The target is the mitochondrial import receptor subunit TOM20 from Pezizomycotina, and the sequence shown may be one domain of it.

Target: MERAVKEEAEAQGAMQREVIKKVVQQAKDEGFPTDLEDKESYFMSQVAQGEALTGEDPIEAALCFYKALKVYPQPKDLISIYDKTVPKEVLEILAEMVALDAGLKLGTFTGEGAPAESHGVE

Starting binder, 78 residues: SEAFERFIDRILERFDPREALLAAYKLSQFPFAKELFKERLGDVVDELAADELEELIDEVTDNEEAKEEFREFIEELQ

Predicted complex (target, then binder):
């Protein structure tokens, strides 16, 4: 029984990571708006959806916050706001999504973004 | 929408007045967000003393042009 609980937790974690990879790729395939007015509308819509989904579907909530992040001009500023306003469960999933997207260039948010940057000032 | 307004309200709930004003400035690069903050932050700005506002502006940036933009934003909230 105790071993089966551990195995179920590990399998659930692996499944979650695969779902996260899938939904992030789907969002990239759909694309993001490039026009400023469209970005504003998209940003507000995705933040609103993320807020609404936070208590219901943490992965979908994180995806919405990720999508808003993709169109925000200064992603690090938005992350600092999320860090204080988004529930921890959702924020951890969001961190995994950001780690999958090298184009976000957030530096140390995930710990994987730019390890040389901390010592590459030289 | 009501969900976006709740997100804005969560900022006001979780951030102290100085942090909330800074977050509002950052998000207000989008005009629709700016209008929502105008509805909500007037009382916060009125509660901060003038020297507290100047301290915040000085803390955020050394750039005089950016300081003036921040001051103009604050005036629009009042």
């Amino acid at each position: 029984m105790e071993r089966a609980v551990k195995e179920e937790a590990e399998a659930q974690g692996a499944m979650q990571r695969e779902v996260i990879k899938k939904v992030v790729q789907q969002a990239k395939d759909e694309g993001f708006p490039t026009d400023l007015e469209d970005k504003e509308s998209y940003f507000m819509s995705q933040v609103a959806q993320g807020e609404a989904l936070t208590g219901e579907d943490p992965i979908e909530a994180a995806l919405c916050f990720y999508k808003a992040l993709k169109v925000y001009p200064q992603p690090k500023d938005l992350i600092s706001i999320y860090d204080k306003t988004v529930p921890k469960e959702v924020l951890e999933i969001l961190a995994e999504m950001v780690a999958l997207d090298a184009g976000l260039k957030l530096g140390t948010f995930t710990g994987e973004g730019a390890p040389a940057e901390s010592h590459g000032v030289e | 929408s009501e969900a976006f307004e709740r997100f804005i309200d969560r900022i006001l709930e979780r951030f102290d007045p100085r942090e909330a004003l800074l977050a509002a400035y950052k998000l207000s690069q989008f005009p629709f967000a700016k209008e929502l903050f105008k509805e909500r932050l007037g009382d916060v700005v009125d509660e901060l003393a003038a020297d507290e506002l100047e301290e915040l502006i000085d803390e955020v940036t050394d750039n005089e042009e950016a300081k003036e933009e921040f001051r103009e934003f604050i005036e629009e909230l009042q």

The structures and the outcomes described here are all computed by a structure prediction model, and none has been tested at the bench.

The first candidate carries A66E. Binder residue A66 sits in the fifth helix and has no steady contact with the target, so this substitution swaps a small neutral side chain for a charged one away from the interface. Predicted binding is about the same, and the starting design remains the running best. E66 doesn't reach the target either, which probably explains why so little changes.

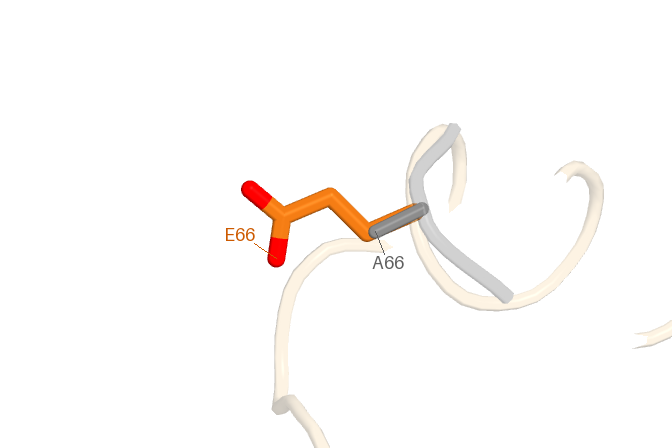
Close-up of A66E, with the old side chain in gray and the new one in orange; target residues would be blue, but none is close enough to be drawn. Only one of the repeated predictions is pictured each time, with dashes for its possible hydrogen bonds; the discussion ignores those that don't recur across predictions.

Next comes L27F. L27 lies in the second helix of the binder, where it packs against the target's Y72 and I81. The substitution keeps the position nonpolar but puts a bulky aromatic ring there. Predicted binding is much weaker, and the running best stays as it was. The variant has no reliable predicted placement, so there are no new contacts to read; the ring may simply be too large for the space that leucine fills.

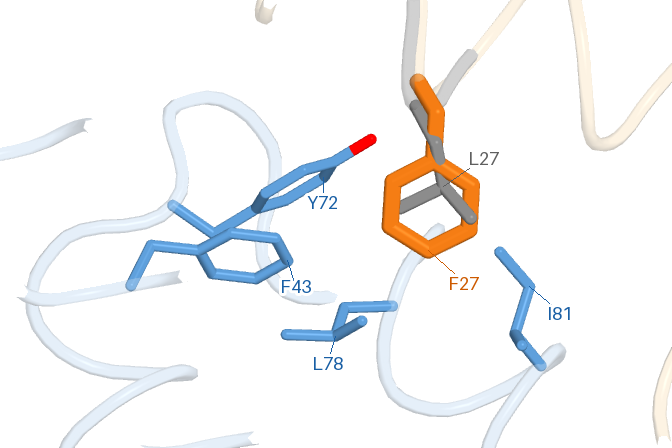
Close-up of L27F, with the target's F43, Y72, L78 and I81.

R10K is a like-for-like change of charge in the binder's first helix. R10 forms a salt bridge with the target's E51 and packs on T85. With lysine, predicted binding is stronger, and this candidate becomes the running best. K10 keeps the salt bridge and the packing on T85, and now also packs along E51. Nearby, A3 gains contact with E51 and A52, and F7 with I81, while F4 loses F43. Lysine keeps the positive charge that E51 favors, and the added contacts around it are a plausible source of the gain.

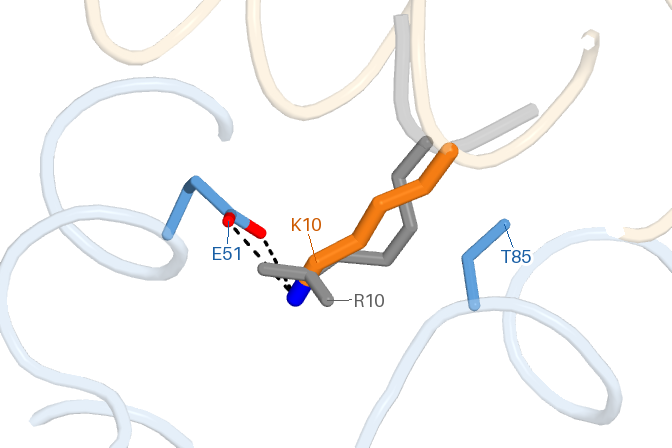
Close-up of R10K, with the target's E51 and T85.

On that design, F30Y adds a hydroxyl group to an aromatic residue. F30 sits in the loop after the binder's second helix and packs on the target's E40, F43 and Y72. Predicted binding is much weaker, so F30 stays. The model gives no trustworthy placement for this variant. One possible reading is that the added polar group is poorly accommodated in this setting, though no contacts are available to confirm it.

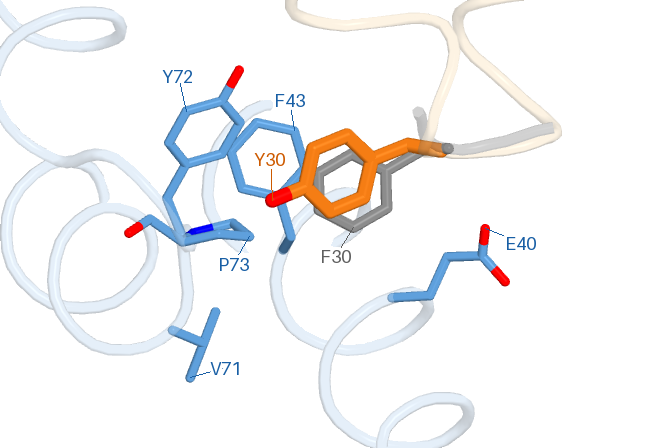
Close-up of F30Y, the variant laid onto the earlier design's pose, with the target's E40, F43, V71, Y72 and P73.

E19V removes a charge. E19, in the binder's second helix, forms a salt bridge with the target's K84; valine is shorter and nonpolar. The result is much weaker predicted binding, and the running best is unchanged. The complex is no longer placed with any confidence. Valine cannot pair with a lysine, so the loss of that salt bridge is the likely cause.

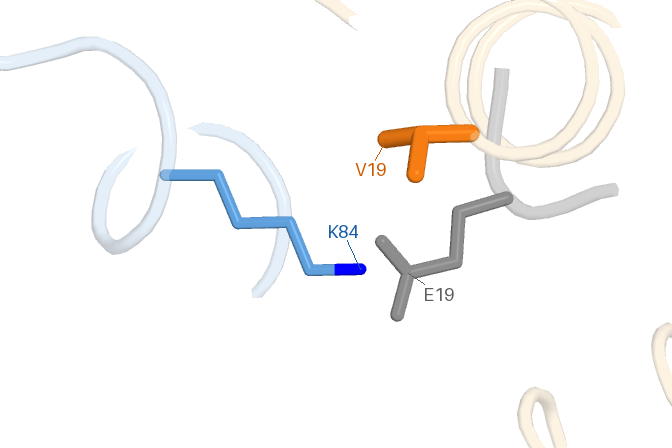
Close-up of E19V, with the target's K84.

Two substitutions arrive together in the next candidate, I11L and F30M. In the binder's first helix, I11 packs on the target's I81; in the loop, F30 covers E40, F43 and Y72. Both new side chains are nonpolar. Predicted binding falls a long way, and neither change is carried forward. The pose is too uncertain to show what L11 or M30 would touch. Losing the aromatic ring at position 30 may matter, but the pair cannot be separated.

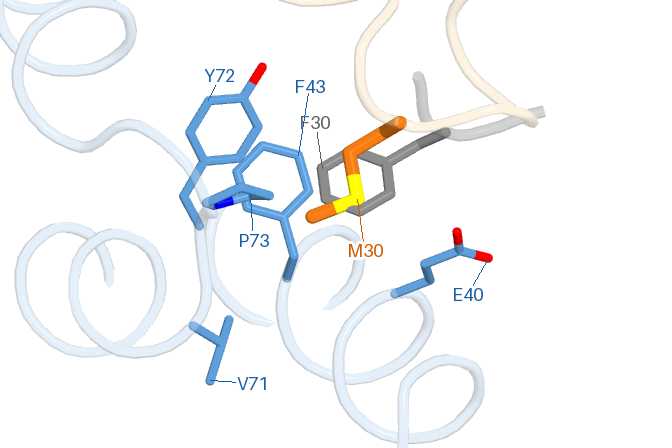
Close-up of F30M, from the candidate that also carries I11L, with the target's E40, F43, V71, Y72 and P73.

Position 27 comes up again with L27M. In the running best, L27 packs on the target's F43, Y72 and I81, and methionine is a longer, more flexible nonpolar side chain. Predicted binding is weaker, so leucine is kept. M27 still packs on F43 and I81 but loses Y72, and the neighboring Q29 loses both its hydrogen bond to Y72 and its packing there. F4 regains F43, and the backbone of F32 gains a hydrogen bond to E40. Those gains do not seem to make up for the weaker hold on Y72.

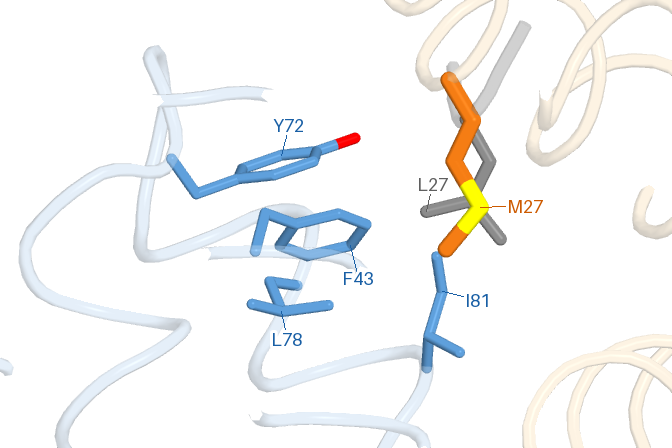
Close-up of L27M, with the target's F43, Y72, L78 and I81.

K26F replaces a charged residue in the binder's second helix with an aromatic one. K26 packs on the target's D77 and forms a salt bridge with it, while its backbone hydrogen-bonds to Y72. This candidate, too, has weaker predicted binding and is set aside. F26 keeps the backbone hydrogen bond and still packs on D77, but the salt bridge is gone, and A3 loses E51 and A52. A neutral ring cannot satisfy the aspartate's charge, which is the likeliest reason for the drop.

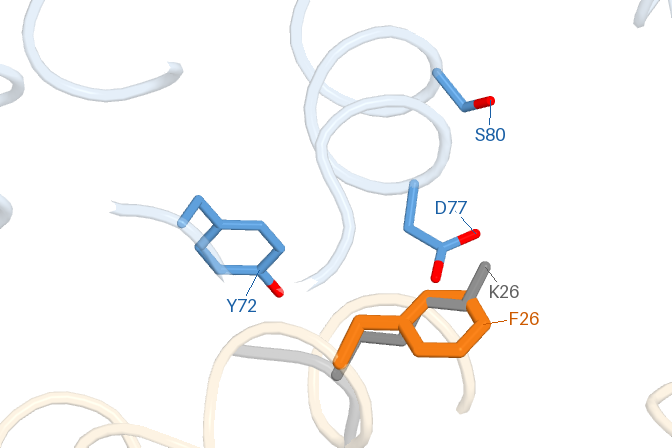
Close-up of K26F, with the target's Y72, D77 and S80.

R6E and F30L are made together. R6, in the binder's first helix, makes only slight contact with the target's E51 and A52, whereas F30 packs on E40, F43 and Y72. One substitution reverses a charge and the other trades a ring for a smaller nonpolar side chain. Predicted binding is much weaker, and the running best holds. No dependable pose comes out. Placing a negative charge near E51 and losing the ring could each do harm, and this candidate does not say which matters more.

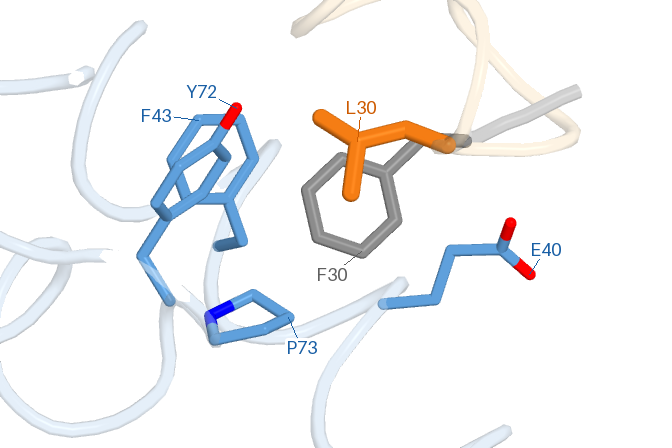
Close-up of F30L, from the candidate that also carries R6E, the variant laid onto the earlier design's pose, with the target's E40, F43, Y72 and P73.

L12V trims a nonpolar residue in the binder's first helix. L12 has no steady contact with the target. Predicted binding is stronger, and L12V joins R10K in the running best. V12 doesn't touch the target either, and the only contact change listed is a loss, that of A3 with A52. The contacts therefore do not explain the improvement.

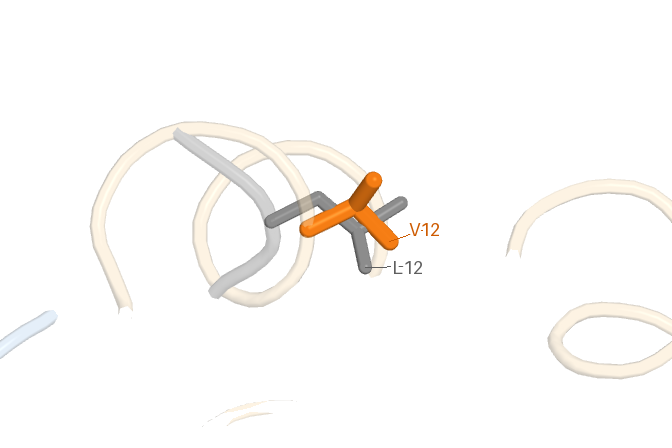
Close-up of L12V; no target residue is close enough to be drawn.

With L27Y, position 27 receives a ring that also carries a hydroxyl. The leucine it replaces packs on the target's F43, Y72 and I81. Predicted binding is much weaker, and L27 remains. Again the model cannot settle on a placement. As with phenylalanine at this position, the size of the ring is a reasonable suspect.

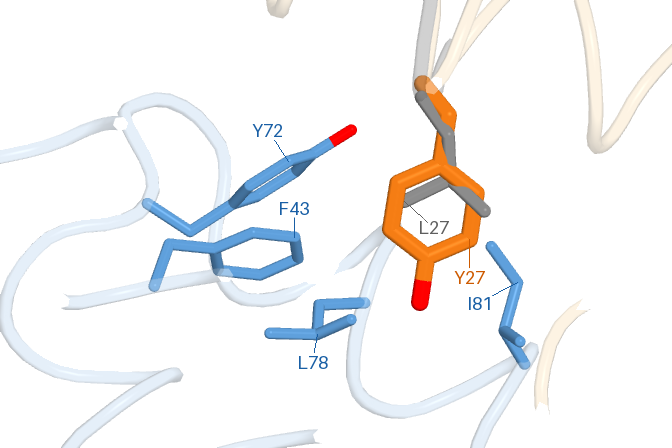
Close-up of L27Y, with the target's F43, Y72, L78 and I81.

Another double candidate combines F4M and F15L, replacing two aromatic residues with flexible or smaller nonpolar ones. F4, in the first helix, packs on the target's M44 and V47; F15, in the loop that follows, packs on I81, K84 and T85. The outcome is much weaker predicted binding, and both phenylalanines stay. The variant's pose is unreliable. Giving up two rings at once may cost too much packing, but the share of each is unknown.

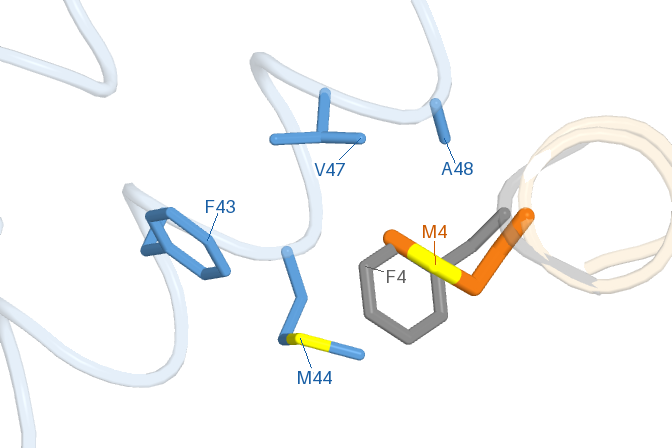
Close-up of F4M, from the candidate that also carries F15L, with the target's F43, M44, V47 and A48.

R6E returns, this time with L27I. R6 lightly touches the target's E51 and A52, and L27 packs on F43, Y72 and I81. Predicted binding is weaker, and the running best is unchanged. E6 now packs on E51, placing two negative charges close together. I27 keeps only I81, while F7 loses I81 and K10 loses its side-chain hydrogen bond to the backbone of T85. Like charges repel and position 27 has lost packing, so both substitutions may contribute.

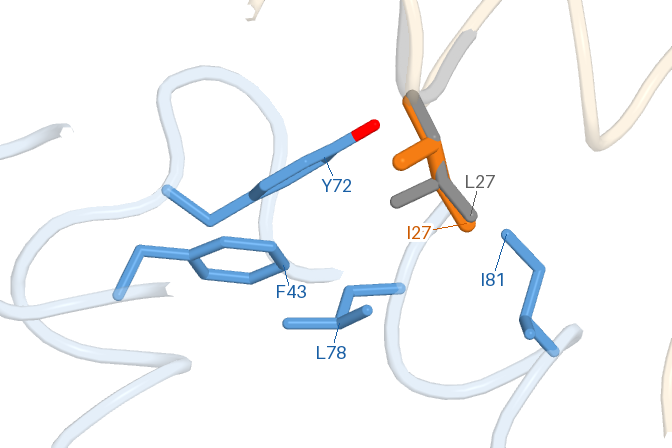
Close-up of L27I, from the candidate that also carries R6E, with the target's F43, Y72, L78 and I81.

K10R restores the starting arginine and is paired with F32E. K10 forms a salt bridge with the target's E51, packs on E51 and T85, and hydrogen-bonds to the backbone of T85. F32, in the binder's third helix, packs on M44. Predicted binding is weaker, and neither substitution is kept. R10 retains the salt bridge and the hydrogen bond but no longer packs on E51; E32 still reaches M44, and F7 loses I81 and T85. A charged group against a nonpolar methionine is a poor match, though the arginine may also play a part.

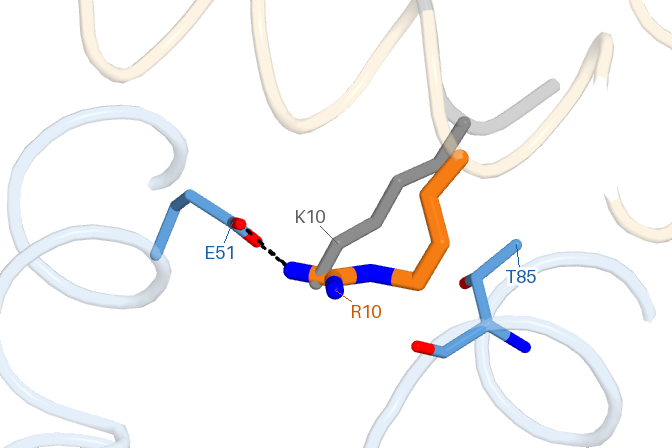
Close-up of K10R, from the candidate that also carries F32E, with the target's E51 and T85.

F30Y is tried again, now alongside F32M. F30 packs on the target's E40, F43 and Y72, and F32 on M44. Predicted binding is stronger, and both substitutions enter the running best, joining R10K and L12V. Y30 keeps all three of the contacts that F30 had, and M32 still packs on M44; Q29 loses its packing on Y72. Both new side chains suit their surroundings, but nothing in the contacts accounts for the gain. F30Y did badly alone in an earlier background, so its acceptance here may depend on F32M, on L12V or on both.

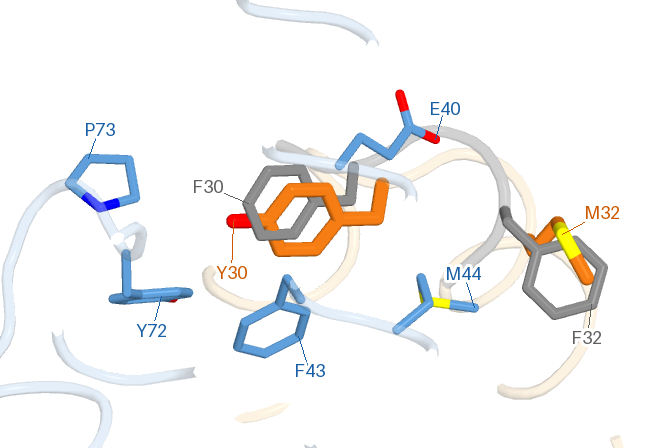
Close-up of F30Y and F32M, with the target's E40, F43, M44, Y72 and P73.

P31V changes the residue between those two. P31 opens the binder's third helix and only grazes the target's E40. Predicted binding is weaker, so the proline stays. V31 packs on F43 and M44, and Y30 gains packing on K39 and side-chain hydrogen bonds to the backbones of K39 and V71. Against that, F7 and F15 lose their packing on T85, and K10 loses its hydrogen bond to that residue's backbone. The losses around T85 may outweigh the local gains.

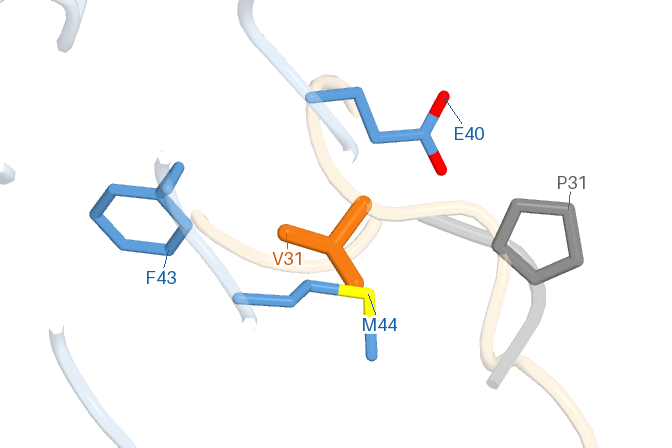
Close-up of P31V, the old binder laid onto the new pose, with the target's E40, F43 and M44.

F7R puts a long, charged side chain in the middle of the binder's first helix. F7 packs on the target's V47, E51, I81, Y82 and T85. Predicted binding is much weaker, and F7 is retained. The variant cannot be placed with confidence. Arginine could in principle pair with E51, but it is a poor substitute for a ring among largely nonpolar neighbors, which probably explains the loss.

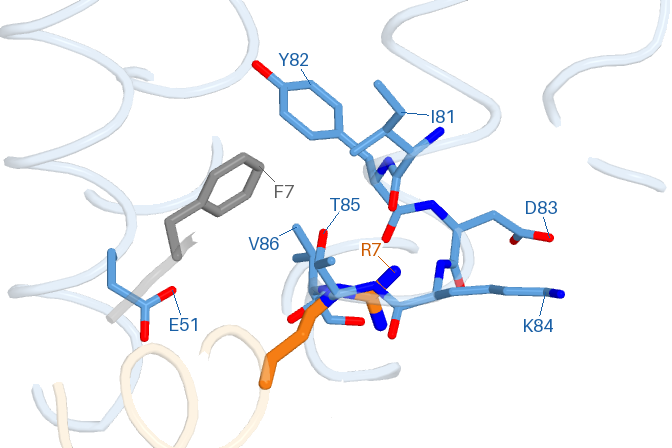
Close-up of F7R, the variant laid onto the earlier design's pose, with the target's E51, I81, Y82, D83, K84, T85 and V86.

D16P alters the loop between the binder's first two helices. D16 has no steady contact with the target. Predicted binding is weaker, and the aspartate stays. P16 makes slight contact with K84, and no other contact changes, so the interface does not explain the result. Proline restricts the backbone, which might disturb the loop.

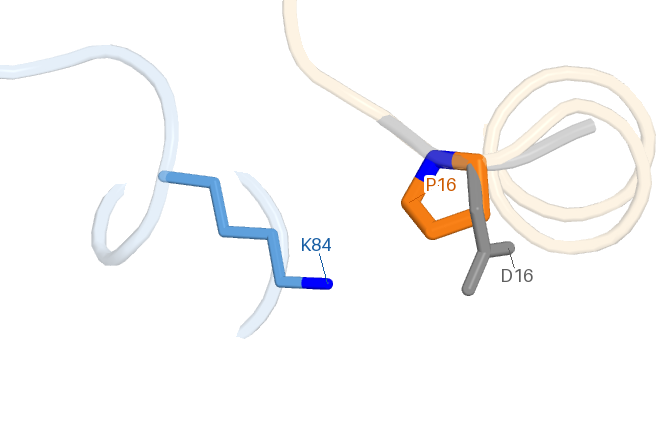
Close-up of D16P, with the target's K84.

A3G removes a methyl group near the start of the binder's first helix, where A3 packs on the target's A48, E51 and A52. Predicted binding is about the same, and the running best is left as it was. G3 lightly touches A48 and E51 and loses A52, while F4 gains F43. That gain may offset the small loss.

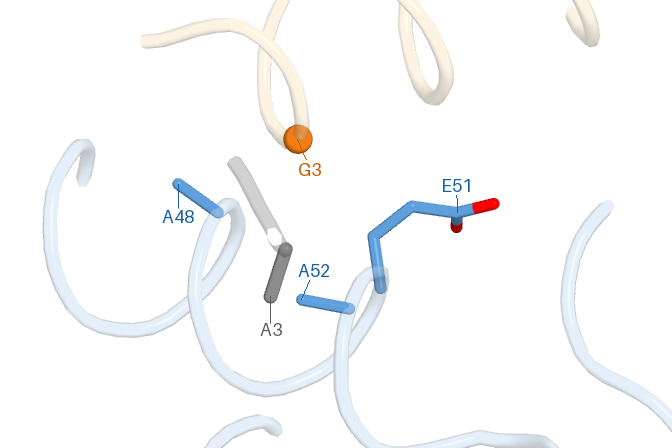
Close-up of A3G, with the target's A48, E51 and A52.

The overall best is therefore the design carrying R10K, L12V, F30Y and F32M, and its predicted binding is much stronger than that of the starting design.

Final binder: SEAFERFIDKIVERFDPREALLAAYKLSQYPMAKELFKERLGDVVDELAADELEELIDEVTDNEEAKEEFREFIEELQ

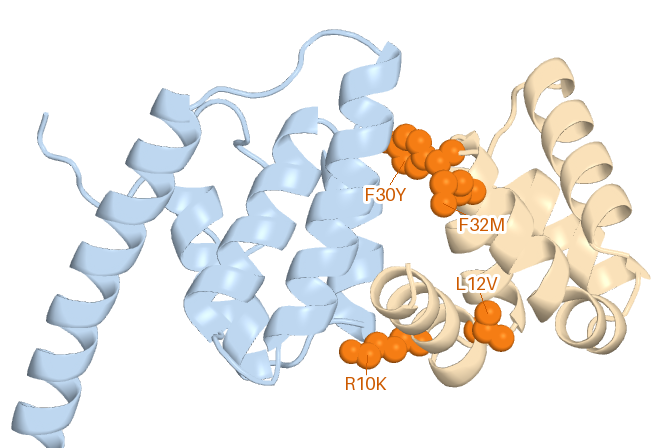
The whole final complex, with the target in pale blue, the binder in pale orange, and the side chains that differ from the start as orange spheres.

For this target, the predictions favor a binder whose first two helices and the loop after them carry most of the interface. Along the first helix, F7 should stay aromatic and nonpolar against V47, I81 and Y82. F4 and F15 also look best left as phenylalanine, although they were only changed together. Position 10 needs a positive charge for E51, and lysine is modelled as better than arginine. A negative charge at position 6, close to that same glutamate, is best avoided, though it was only tried alongside other changes.

In the second helix, E19 should keep its negative charge for K84, and K26 its positive charge for D77. Position 27 wants leucine itself: phenylalanine, tyrosine and methionine all lower predicted binding, as does isoleucine in a paired change. Position 30 favors an aromatic ring against E40, F43 and Y72, but tyrosine is predicted to help only in the later background, together with F32M. Position 32 suits a nonpolar side chain facing M44; glutamate there belonged to a weaker pair.

Residues off the interface still count. Valine at position 12 is favored, while valine at 31 and proline at 16 are not, and in none of these cases do new local contacts predict the outcome. Positions 3 and 66 tolerate the one change tried at each.